Engineer: The target is an insect peptidylprolyl isomerase: MVKKTLQGGVAIEDLKIGNGPVAKPGRMVSVYYIGRLKQNNKSFDSTQQGPGFKFRLGSNEVIKGWDLGVAGMKVGGKRKIVCPPHMAYGSKGSPPVIPPNSTLVFEVELKGVN

The starting antibody Fv, numbered sequentially along each chain, is: VH: QVQLVQSGAEVKKPGSSVKVSCKASGYNFRVSWIHWVRQAPGQGLEWMGVIFLNLGVEDYNQRFKGRVTITADESTSTAYMELSSLRSEDTAVYYCARLQQFTRAFDYWGQGTLVTVSS VL: DIVMTQTPLSLSVTPGQPASISCRSSRSLVDSNGTNDLHWYLQKPGQSPQLLIYKASSLPIGVPDRFSGSGSGTDFTLKISRVEAEDVGVYYCSQLLELPLTFGQGTKLEIK

In silico complex, binder last:
């Protein structure tokens, strides 16, 4: 059980270490995830079925906290990622679901690296 | 596999209401954004409103000013858009679409439902 | 409301030639994360709209790389490096930085 604080205050905790390929910046990754508002613990987004949510890691296709927090995961791994507002949706939030200045908590399972 | 399947075309008289359904599959319906967008013949896209069940959020384009009601039934994974006091200018194809939170764009659209309002 | 203005509204292109479509917003589309909340959709004849470009320049999986997006703030461009017959349809820009969600008027692309 290892907790780390990354740049920008992004907190990670590996819930399960995977055995497969490593998620590196520049690679396409596929994930299952649940995202919750820290303030009320309610889910605002998830992908837990099918081929997963795919994005290019390190390319600003997701929030900054994910580009930092998903890097280094191995396929089959599961990680908790806590993103402070400036590493998420900041002072504007994401109307109407994510309020301004929200800390977001994710559980992410890496399903594939390409 | 994400799918949005809408109810069939409808012909309505002015002054009546229409309720279009959008059945979702292949993802967690409760934790998703379903938007409604319409397109009159030969015209562009016009946003009508949105629902997000898990946080109890709904919001509407003020141009419809109380004529639109968007609801959802989690047990059937179905969203509904009801437009009341129909006029001939409400003749349009009505789409439901799912927003992807990270891209903030519509990654899946229903096939569209033609609603024709004629006397 | 954020107003989205597209130019041109109609475009006729010889197959294999490039095409360029402009979208201008009445306010900056830069979000708190420094990204542009500007998206492009293609509506082929008789079909629902489909996502073509998101966040100004990002290409979804399955979209051909002859499509590209650029721009920042209030001024955005969609480019097709070599137009193919399957590219016929109406192109829309959109924003969801603020509700209500708004679209440009659309640009109809036809083949000469």
């Amino acid at each position: 059980m290892v907790k780390k604080t990354l740049q920008g205050g992004v907190a990670i905790e590996d819930l399960k270490i995977g055995n497969g390929p490593v998620a590196k910046p520049g690679r396409m990754v596929s994930v299952y995830y649940i995202g919750r508002l820290k303030q009320n613990n309610k889910s605002f987004d998830s992908t837990q079925q099918g081929p997963g949510f795919k994005f290019r890691l390190g390319s600003n296709e997701v929030i900054k906290g994910w580009d930092l927090g998903v890097a280094g995961m191995k396929v089959g791994g599961k990680r908790k990622i806590v993103c402070p507002p400036h590493m998420a949706y900041g002072s504007k939030g994401s109307p109407p679901v994510i309020p301004p200045n929200s800390t977001l908590v994710f559980e992410v399972e890496l399903k594939g690296v390409n | 596999q994400v799918q949005l399947v809408q109810s069939g075309a409808e012909v309505k008289k002015p002054g009546s209401s229409v309720k279009v359904s959008c059945k979702a599959s292949g993802y967690n319906f409760r934790v998703s954004w379903i938007h409604w967008v319409r397109q009159a013949p030969g015209q562009g896209l016009e946003w009508m409103g949105v629902i997000f069940l898990n946080l109890g959020v709904e919001d509407y384009n003020q141009r419809f000013k109380g004529r639109v009601t968007i609801t959802a039934d989690e047990s059937t994974s179905t969203a509904y858009m009801e437009l009341s006091s129909l006029r001939s200018e409400d003749t349009a194809v009505y789409y439901c679409a799912r927003l992807q939170q990270f891209t903030r764009a519509f990654d899946y659209w229903g096939q569209g439902t033609l609603v024709t309002v004629s006397s | 409301d954020i107003v989205m203005t597209q130019t041109p509204l109609s475009l006729s292109v010889t197959p294999g030639q490039p095409a360029s479509i402009s979208c201008r917003s009445s306010r900056s589309l830069v979000d708190s994360n420094g990204t542009n909340d500007l998206h492009w959709y293609l509506q082929k004849p008789g079909q629902s709209p489909q996502l073509l470009i998101y966040k100004a320049s990002s290409l979804p999986i399955g979209v051909p790389d002859r499509f590209s997006g650029s721009g920042s703030g209030t001024d955005f461009t969609l480019k097709i490096s070599r137009v193919e017959a399957e590219d016929v349809g109406v192109y829309y820009c959109s924003q969801l930085l603020e509700l209500p969600l708004t679209f440009g008027q659309g640009t109809k692309l036809e083949i000469k």

Where does it sit?

Analyst: Every structure and binding outcome here is a model's prediction, not a measurement. Binder residues carry VH or VL; unlabelled ones are the target's. CDR-H3 reaches into a pocket lined by Y33, F53, V62 and W66. CDR-H1 and CDR-H2 cover K42 to D45 and P95 to V97, while VL lies along E61, K64 and G90.

Engineer: What does VL S32P + VL N33Y do? In CDR-L1, the serine touches G90 and hydrogen-bonds to the K92 backbone, and the asparagine rests on K64.

Analyst: The predicted effect is negative, so the starting design remains the parent. The tyrosine spreads over H86 and A88 to G90, but proline loses the K92 bond and may constrain the loop.

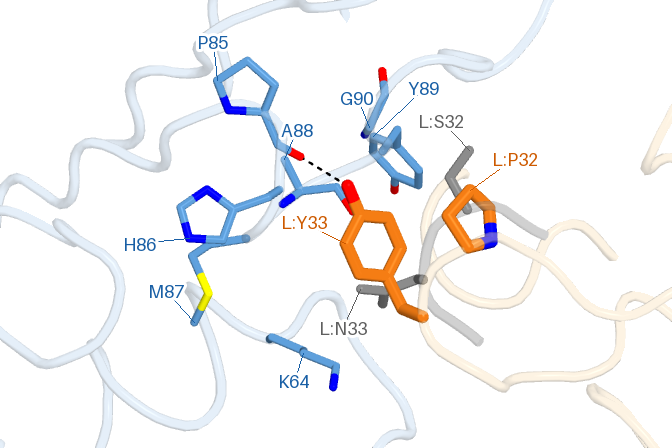
VL N33Y + VL S32P near K64 and P85 to G90, with old side chains gray, new ones orange and target residues blue. Each close-up shows one of several predicted models, with close polar atoms joined by dashes; some don't hold up in repeat predictions, and the text doesn't count them.

Engineer: And VH N54E + VH F102I? The asparagine bonds to the S43 backbone, and the phenylalanine occupies the pocket.

Analyst: Here the predicted effect is positive, and this mutant becomes the parent. Glutamate keeps the bond and adds packing on K42. Isoleucine still meets Y33, F53, V62 and W66, and its backbone bonds to D45, perhaps because a smaller side chain seats the loop better.

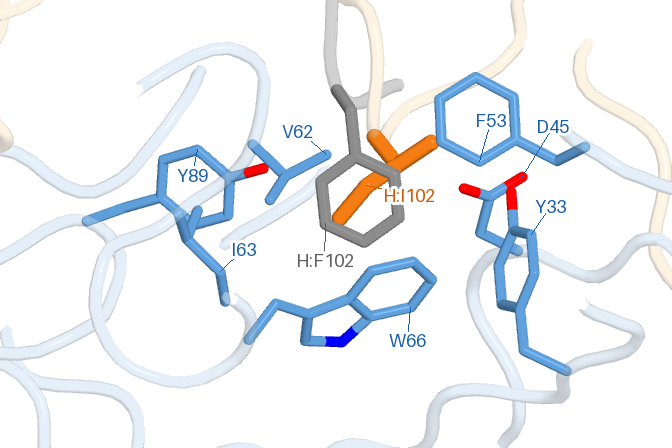
VH F102I among Y33, D45, F53, V62 and W66.

Engineer: What about VH Y27D + VL S58T? The tyrosine's backbone bonds to Q49, and the CDR-L2 serine touches E61.

Analyst: The pair has a positive predicted effect and carries forward. Aspartate only grazes S46 to Q49 and threonine stays on E61, so the contacts leave the gain unexplained.

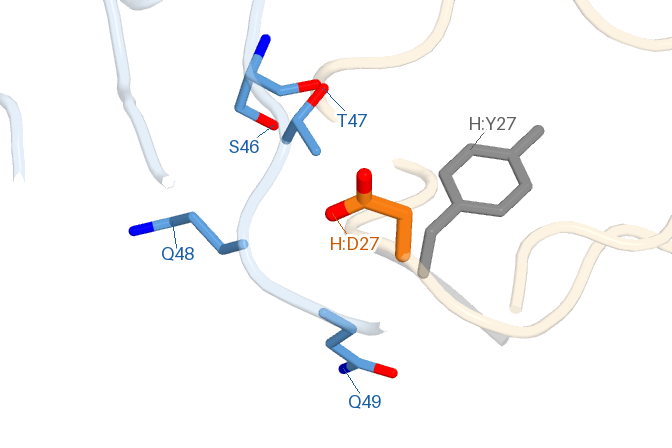
VH Y27D beside S46 to Q49.

Engineer: Take VH W33A + VH F52H + VH V57I + VL T35R. The tryptophan bonds to the F44 backbone and covers P96 and V97, and the phenylalanine leans on F44. The others make no lasting contact.

Analyst: The predicted effect is positive, giving a new parent. Alanine drops out of contact, but histidine takes over the F44 bond and isoleucine covers P96 and V97. Arginine reaches N60 and the V62 backbone. Plausibly the tryptophan's jobs are redistributed while VL gains an anchor.

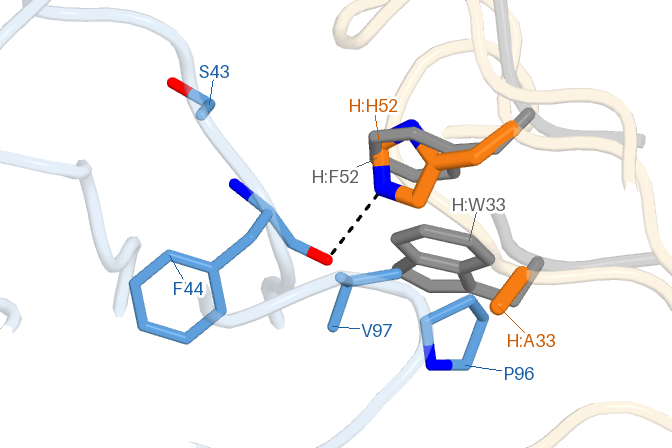
VH F52H + VH W33A near F44, P96 and V97.

Engineer: Now VH L55E + VH R104L + VL I61V + VL L99F. In order, the old residues touch K42, F44 and V97; bond to S94 and P95; touch M28 and K54; and rest on P96.

Analyst: The predicted effect is strongly negative. Glutamate forms a salt bridge with K42 but abandons F44 and V97, leucine cannot make arginine's bonds, and valine loses contact. Those losses probably outweigh the bridge and phenylalanine's added packing on P95.

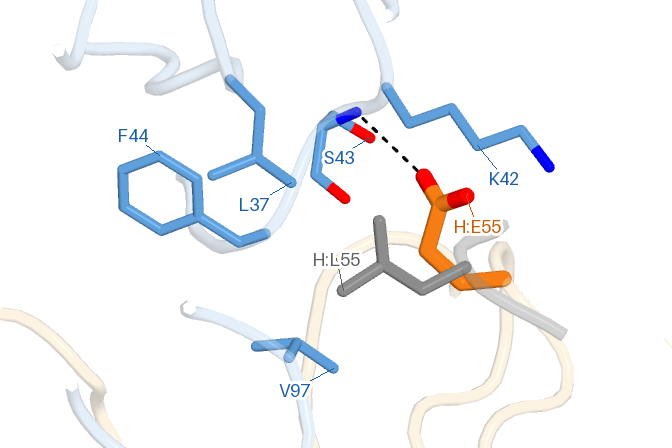
VH L55E near K42, F44 and V97.

Engineer: How does VH V31I + VL L97Y fare? The valine sits on S43, and the CDR-L3 leucine just brushes K92 and P95.

Analyst: Its predicted effect is neutral, so the parent stays. Isoleucine extends to I34 and S46, and tyrosine lies against K92, apparently adding little at these edges.

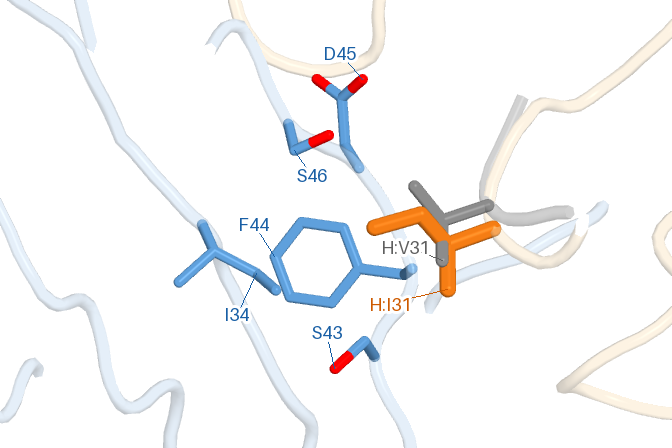
VH V31I near I34, S43 and S46.

Engineer: Consider VH I57V + VL N33D + VL T58I + VL E98D. The isoleucine covers P96 and V97, asparagine bonds to the A88 backbone, threonine touches E61, and glutamate has no stable partner.

Analyst: Again the predicted effect is neutral. Valine keeps only P96, and the A88 bond goes. New backbone bonds from VL S32 to Y89 and VL R35 to E61 may compensate.

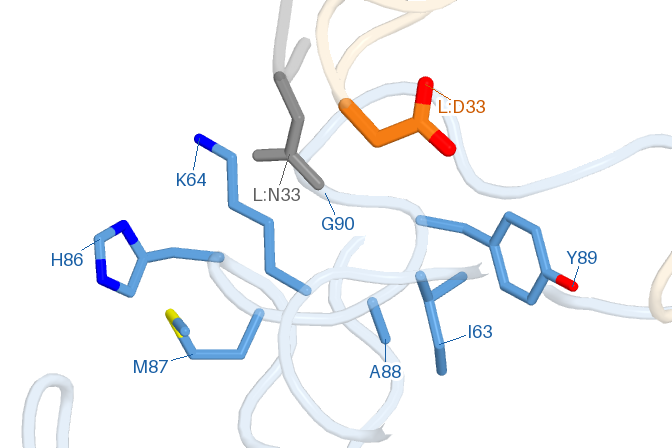
VL N33D near I63, K64 and A88.

Engineer: And VH S32H + VL T58I? The CDR-H1 serine has no regular contact, while threonine touches E61.

Analyst: The predicted effect is neutral, and neither swap is kept. Histidine bonds to the S46 backbone and isoleucine stays on E61, so an added bond need not bring a gain.

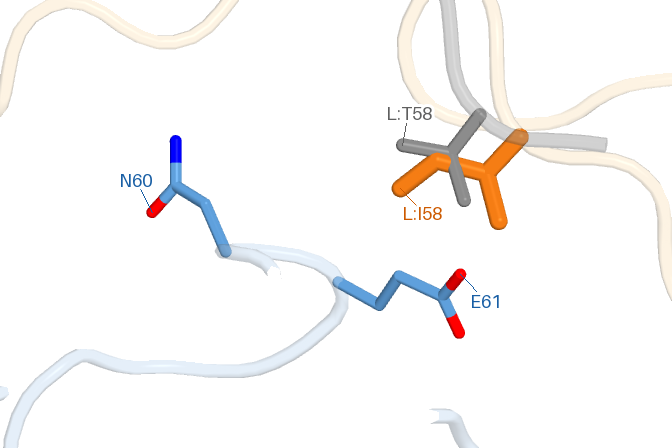
VL T58I beside N60 and E61.

Engineer: What of VH D27Y + VH S32H + VH F106L + VL L97Y? The aspartate skims S46 to Q49, and the leucine skims K92 and P95. Serine and phenylalanine hold no steady contact.

Analyst: Together their predicted effect is positive, making this the parent. The restored VH Y27 bonds to Q49 through its backbone, histidine bonds to both backbone and side chain of S46, and VL Y97 meets K92. VH L106 stays off the target. The histidine and VL Y97 each appear in earlier neutral mutants, so the combination, or the other swaps, may matter.

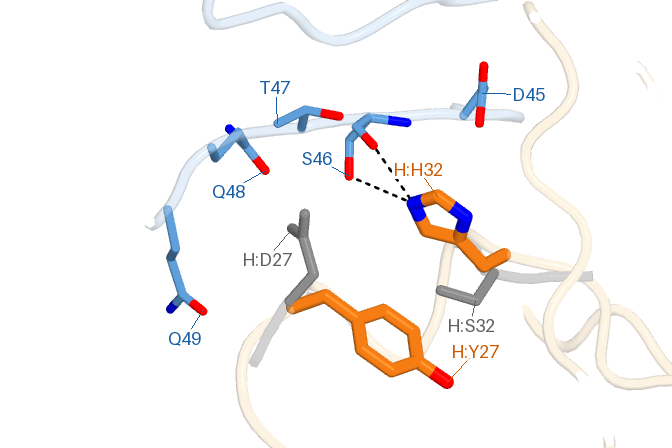
VH D27Y + VH S32H along D45 to Q49.

Engineer: Next is VH H32Y + VH L55I + VH L99R + VL L96V. Histidine holds S46, and VH L55 covers K42, F44 and V97. VH L99 brushes D45 and V97, and VL L96 brushes P95.

Analyst: This has a negative predicted effect. Tyrosine bonds to T47, isoleucine trades V97 for L37, and arginine bonds to S94. Meanwhile VH Q100 loses its T47 bond and VH Q101 its side-chain bond to Y89, suggesting that CDR-H3 is disturbed.

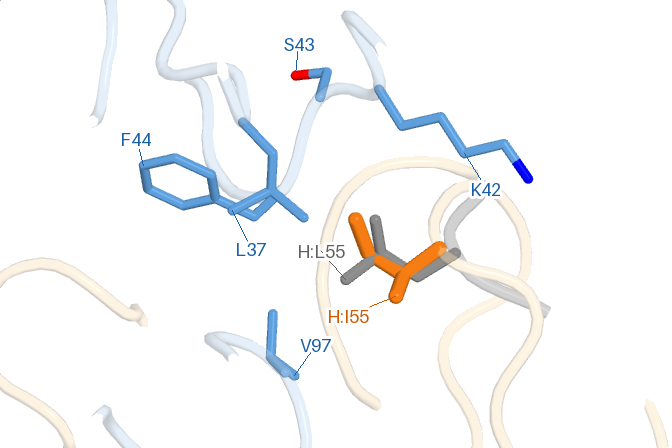
VH L55I near L37, K42, F44 and V97.

Engineer: What about VH L55R + VL Y54H + VL L96H + VL Y97N? VH L55 has those same contacts, and VL Y97 lies on K92. Framework VL Y54 grazes F53 and E61, and VL L96 grazes P95.

Analyst: The predicted effect comes out neutral. Arginine still covers F44 and V97 and bonds to the V97 backbone, so its long aliphatic stem may substitute for leucine. The new VL residues make little or no contact.

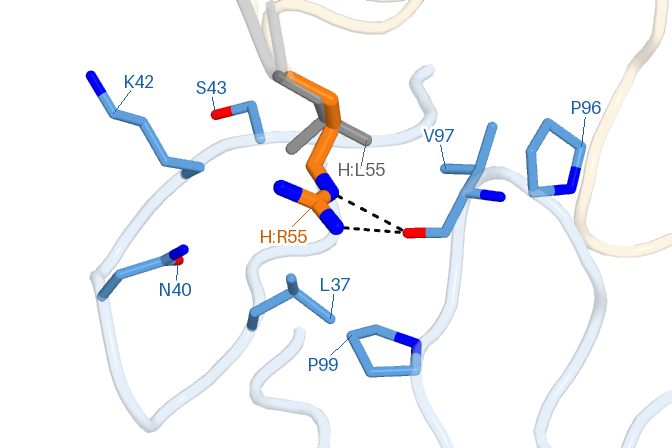
VH L55R near L37, K42 and V97.

Engineer: Take VH H52Y + VL N33R + VL R35N + VL L99S. Histidine holds F44, and asparagine contacts K64 and A88. Arginine bonds to N60 and V62, and leucine rests on P96.

Analyst: The predicted effect is negative, by a wide margin. Tyrosine keeps the F44 bond and the new arginine reaches H86, but VL N35 and VL S99 lose the target. Both are probably too short to replace those anchors.

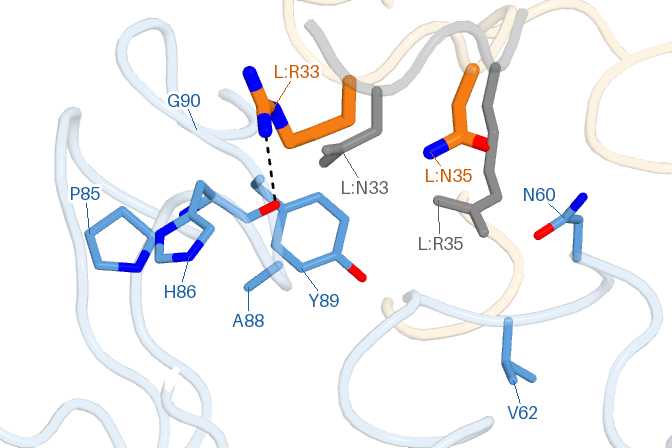
VL N33R + VL R35N near N60, V62, H86 and A88.

Engineer: And VH V50G + VH T103L + VL L96I + VL L99M? The valine and VL L99 touch P96, threonine touches F53, and VL L96 brushes P95.

Analyst: For this mutant the predicted effect is negative. Methionine keeps P96 and leucine keeps F53, but glycine gives up P96. The VH Q100 bond to T47 and the VH Q101 side-chain bond to Y89 vanish again, which may contribute.

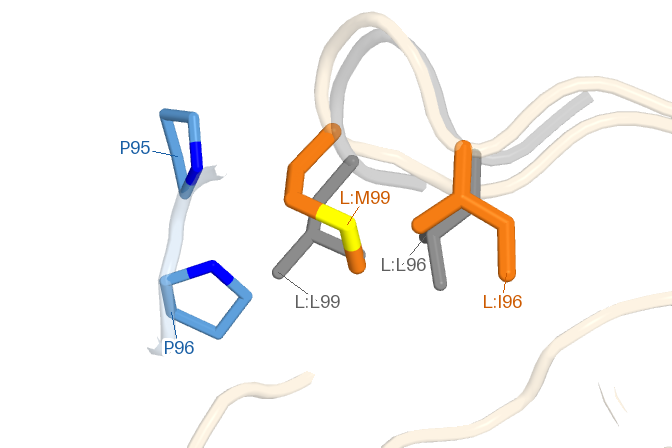
VL L99M + VL L96I beside P95 and P96.

Engineer: Now VH H52R + VH Q101L + VH I102V + VL R35I. Histidine holds F44, glutamine bonds to D45, Y89 and S94, isoleucine sits in the pocket, and arginine holds N60 and V62.

Analyst: The predicted effect is sharply negative. VH R52 keeps the F44 bond, but leucine loses Y89 and S94, valine falls short of V62, and VL I35 touches N60 and V62 without bonding. Packing seems a poor substitute for these polar contacts.

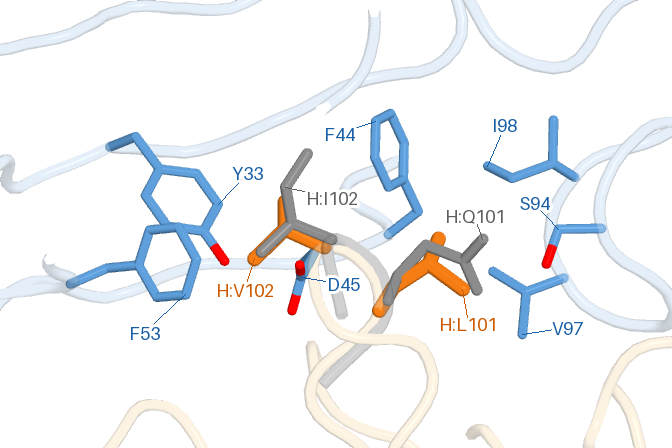
VH Q101L + VH I102V among Y33, D45, F53 and S94.

Engineer: How about VH N28W + VL I61S? Asparagine skims I34, S46 and Q48, and isoleucine touches K54.

Analyst: The predicted effect is neutral. Tryptophan settles on I34 and S43, while serine nearly leaves K54 and VH E54 loses its S43 bond. Gains and losses may cancel.

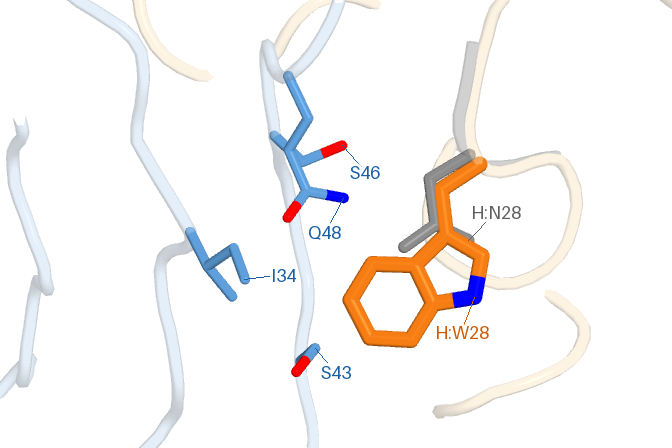
VH N28W near I34, S43, S46 and Q48.

Engineer: And VL N33Q + VL Y54R? Asparagine contacts K64 and A88, while tyrosine hardly reaches F53 and E61.

Analyst: Neutral is the predicted effect here too. Glutamine bonds to the K64, H86 and A88 backbones, and arginine forms a salt bridge with E61. Competition from water may limit what these bonds add.

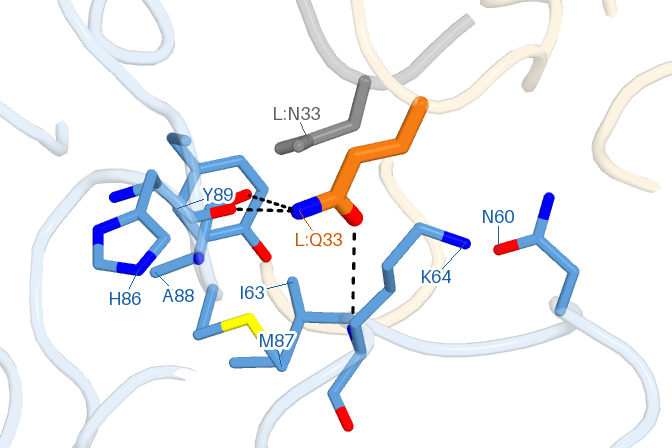
VL N33Q near K64, H86 and A88.

Engineer: What does VH Q100M + VH Q101I do? The first glutamine bonds to Y33 and T47, the second to D45, Y89 and S94.

Analyst: Their predicted effect is negative. Much of the packing survives, as do the backbone bonds from VH position 101, but neither new side chain replaces the amide's hydrogen bonds. The pocket's hydroxyl-rich rim likely needs polar partners.

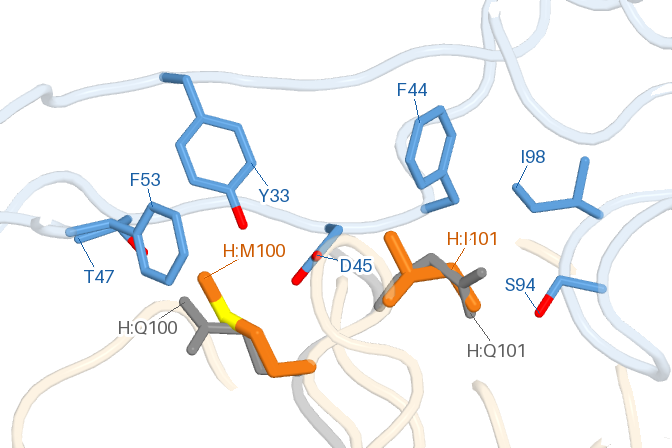
VH Q101I + VH Q100M near Y33, T47, F53 and S94.

Engineer: Which design comes out best?

Analyst: The parent established by VH D27Y + VH S32H + VH F106L + VL L97Y. It is predicted to be far better than the start, with a confidently modelled interface. Its sequence is: VH: QVQLVQSGAEVKKPGSSVKVSCKASGYNFRVHAIHWVRQAPGQGLEWMGVIHLELGIEDYNQRFKGRVTITADESTSTAYMELSSLRSEDTAVYYCARLQQITRALDYWGQGTLVTVSS VL: DIVMTQTPLSLSVTPGQPASISCRSSRSLVDSNGRNDLHWYLQKPGQSPQLLIYKASTLPIGVPDRFSGSGSGTDFTLKISRVEAEDVGVYYCSQLYELPLTFGQGTKLEIK

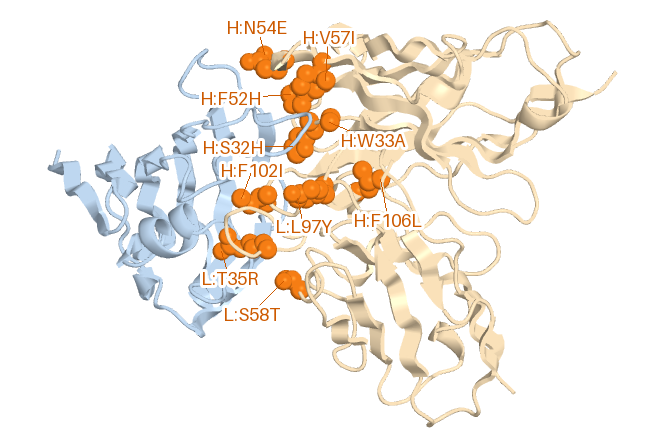
The final complex, with the target pale blue, the binder pale orange and side chains that differ from the start as orange spheres.

Engineer: So what does this target want from a binder?

Analyst: The swaps come in groups, so individual credit is inferred. The predictions favor a hydrophobic side chain in the pocket, VH I102, beside polar VH Q100, VH Q101 and VH R104, which bond to Y33, T47, Y89 and S94. They favor hydrogen bonds along S43 to S46 from VH E54, VH H52 and VH H32, and a long donor, VL R35, for N60 and V62. F44, P96 and V97 suit nonpolar cover from VH V50, VH L55, VH I57 and VL L99, though arginine appears tolerated at VH position 55.

They argue against making the CDR-H3 glutamines or arginine hydrophobic, shortening VL R35, or trading that cover for a salt bridge. Extra contacts at the edges often leave predicted binding unchanged.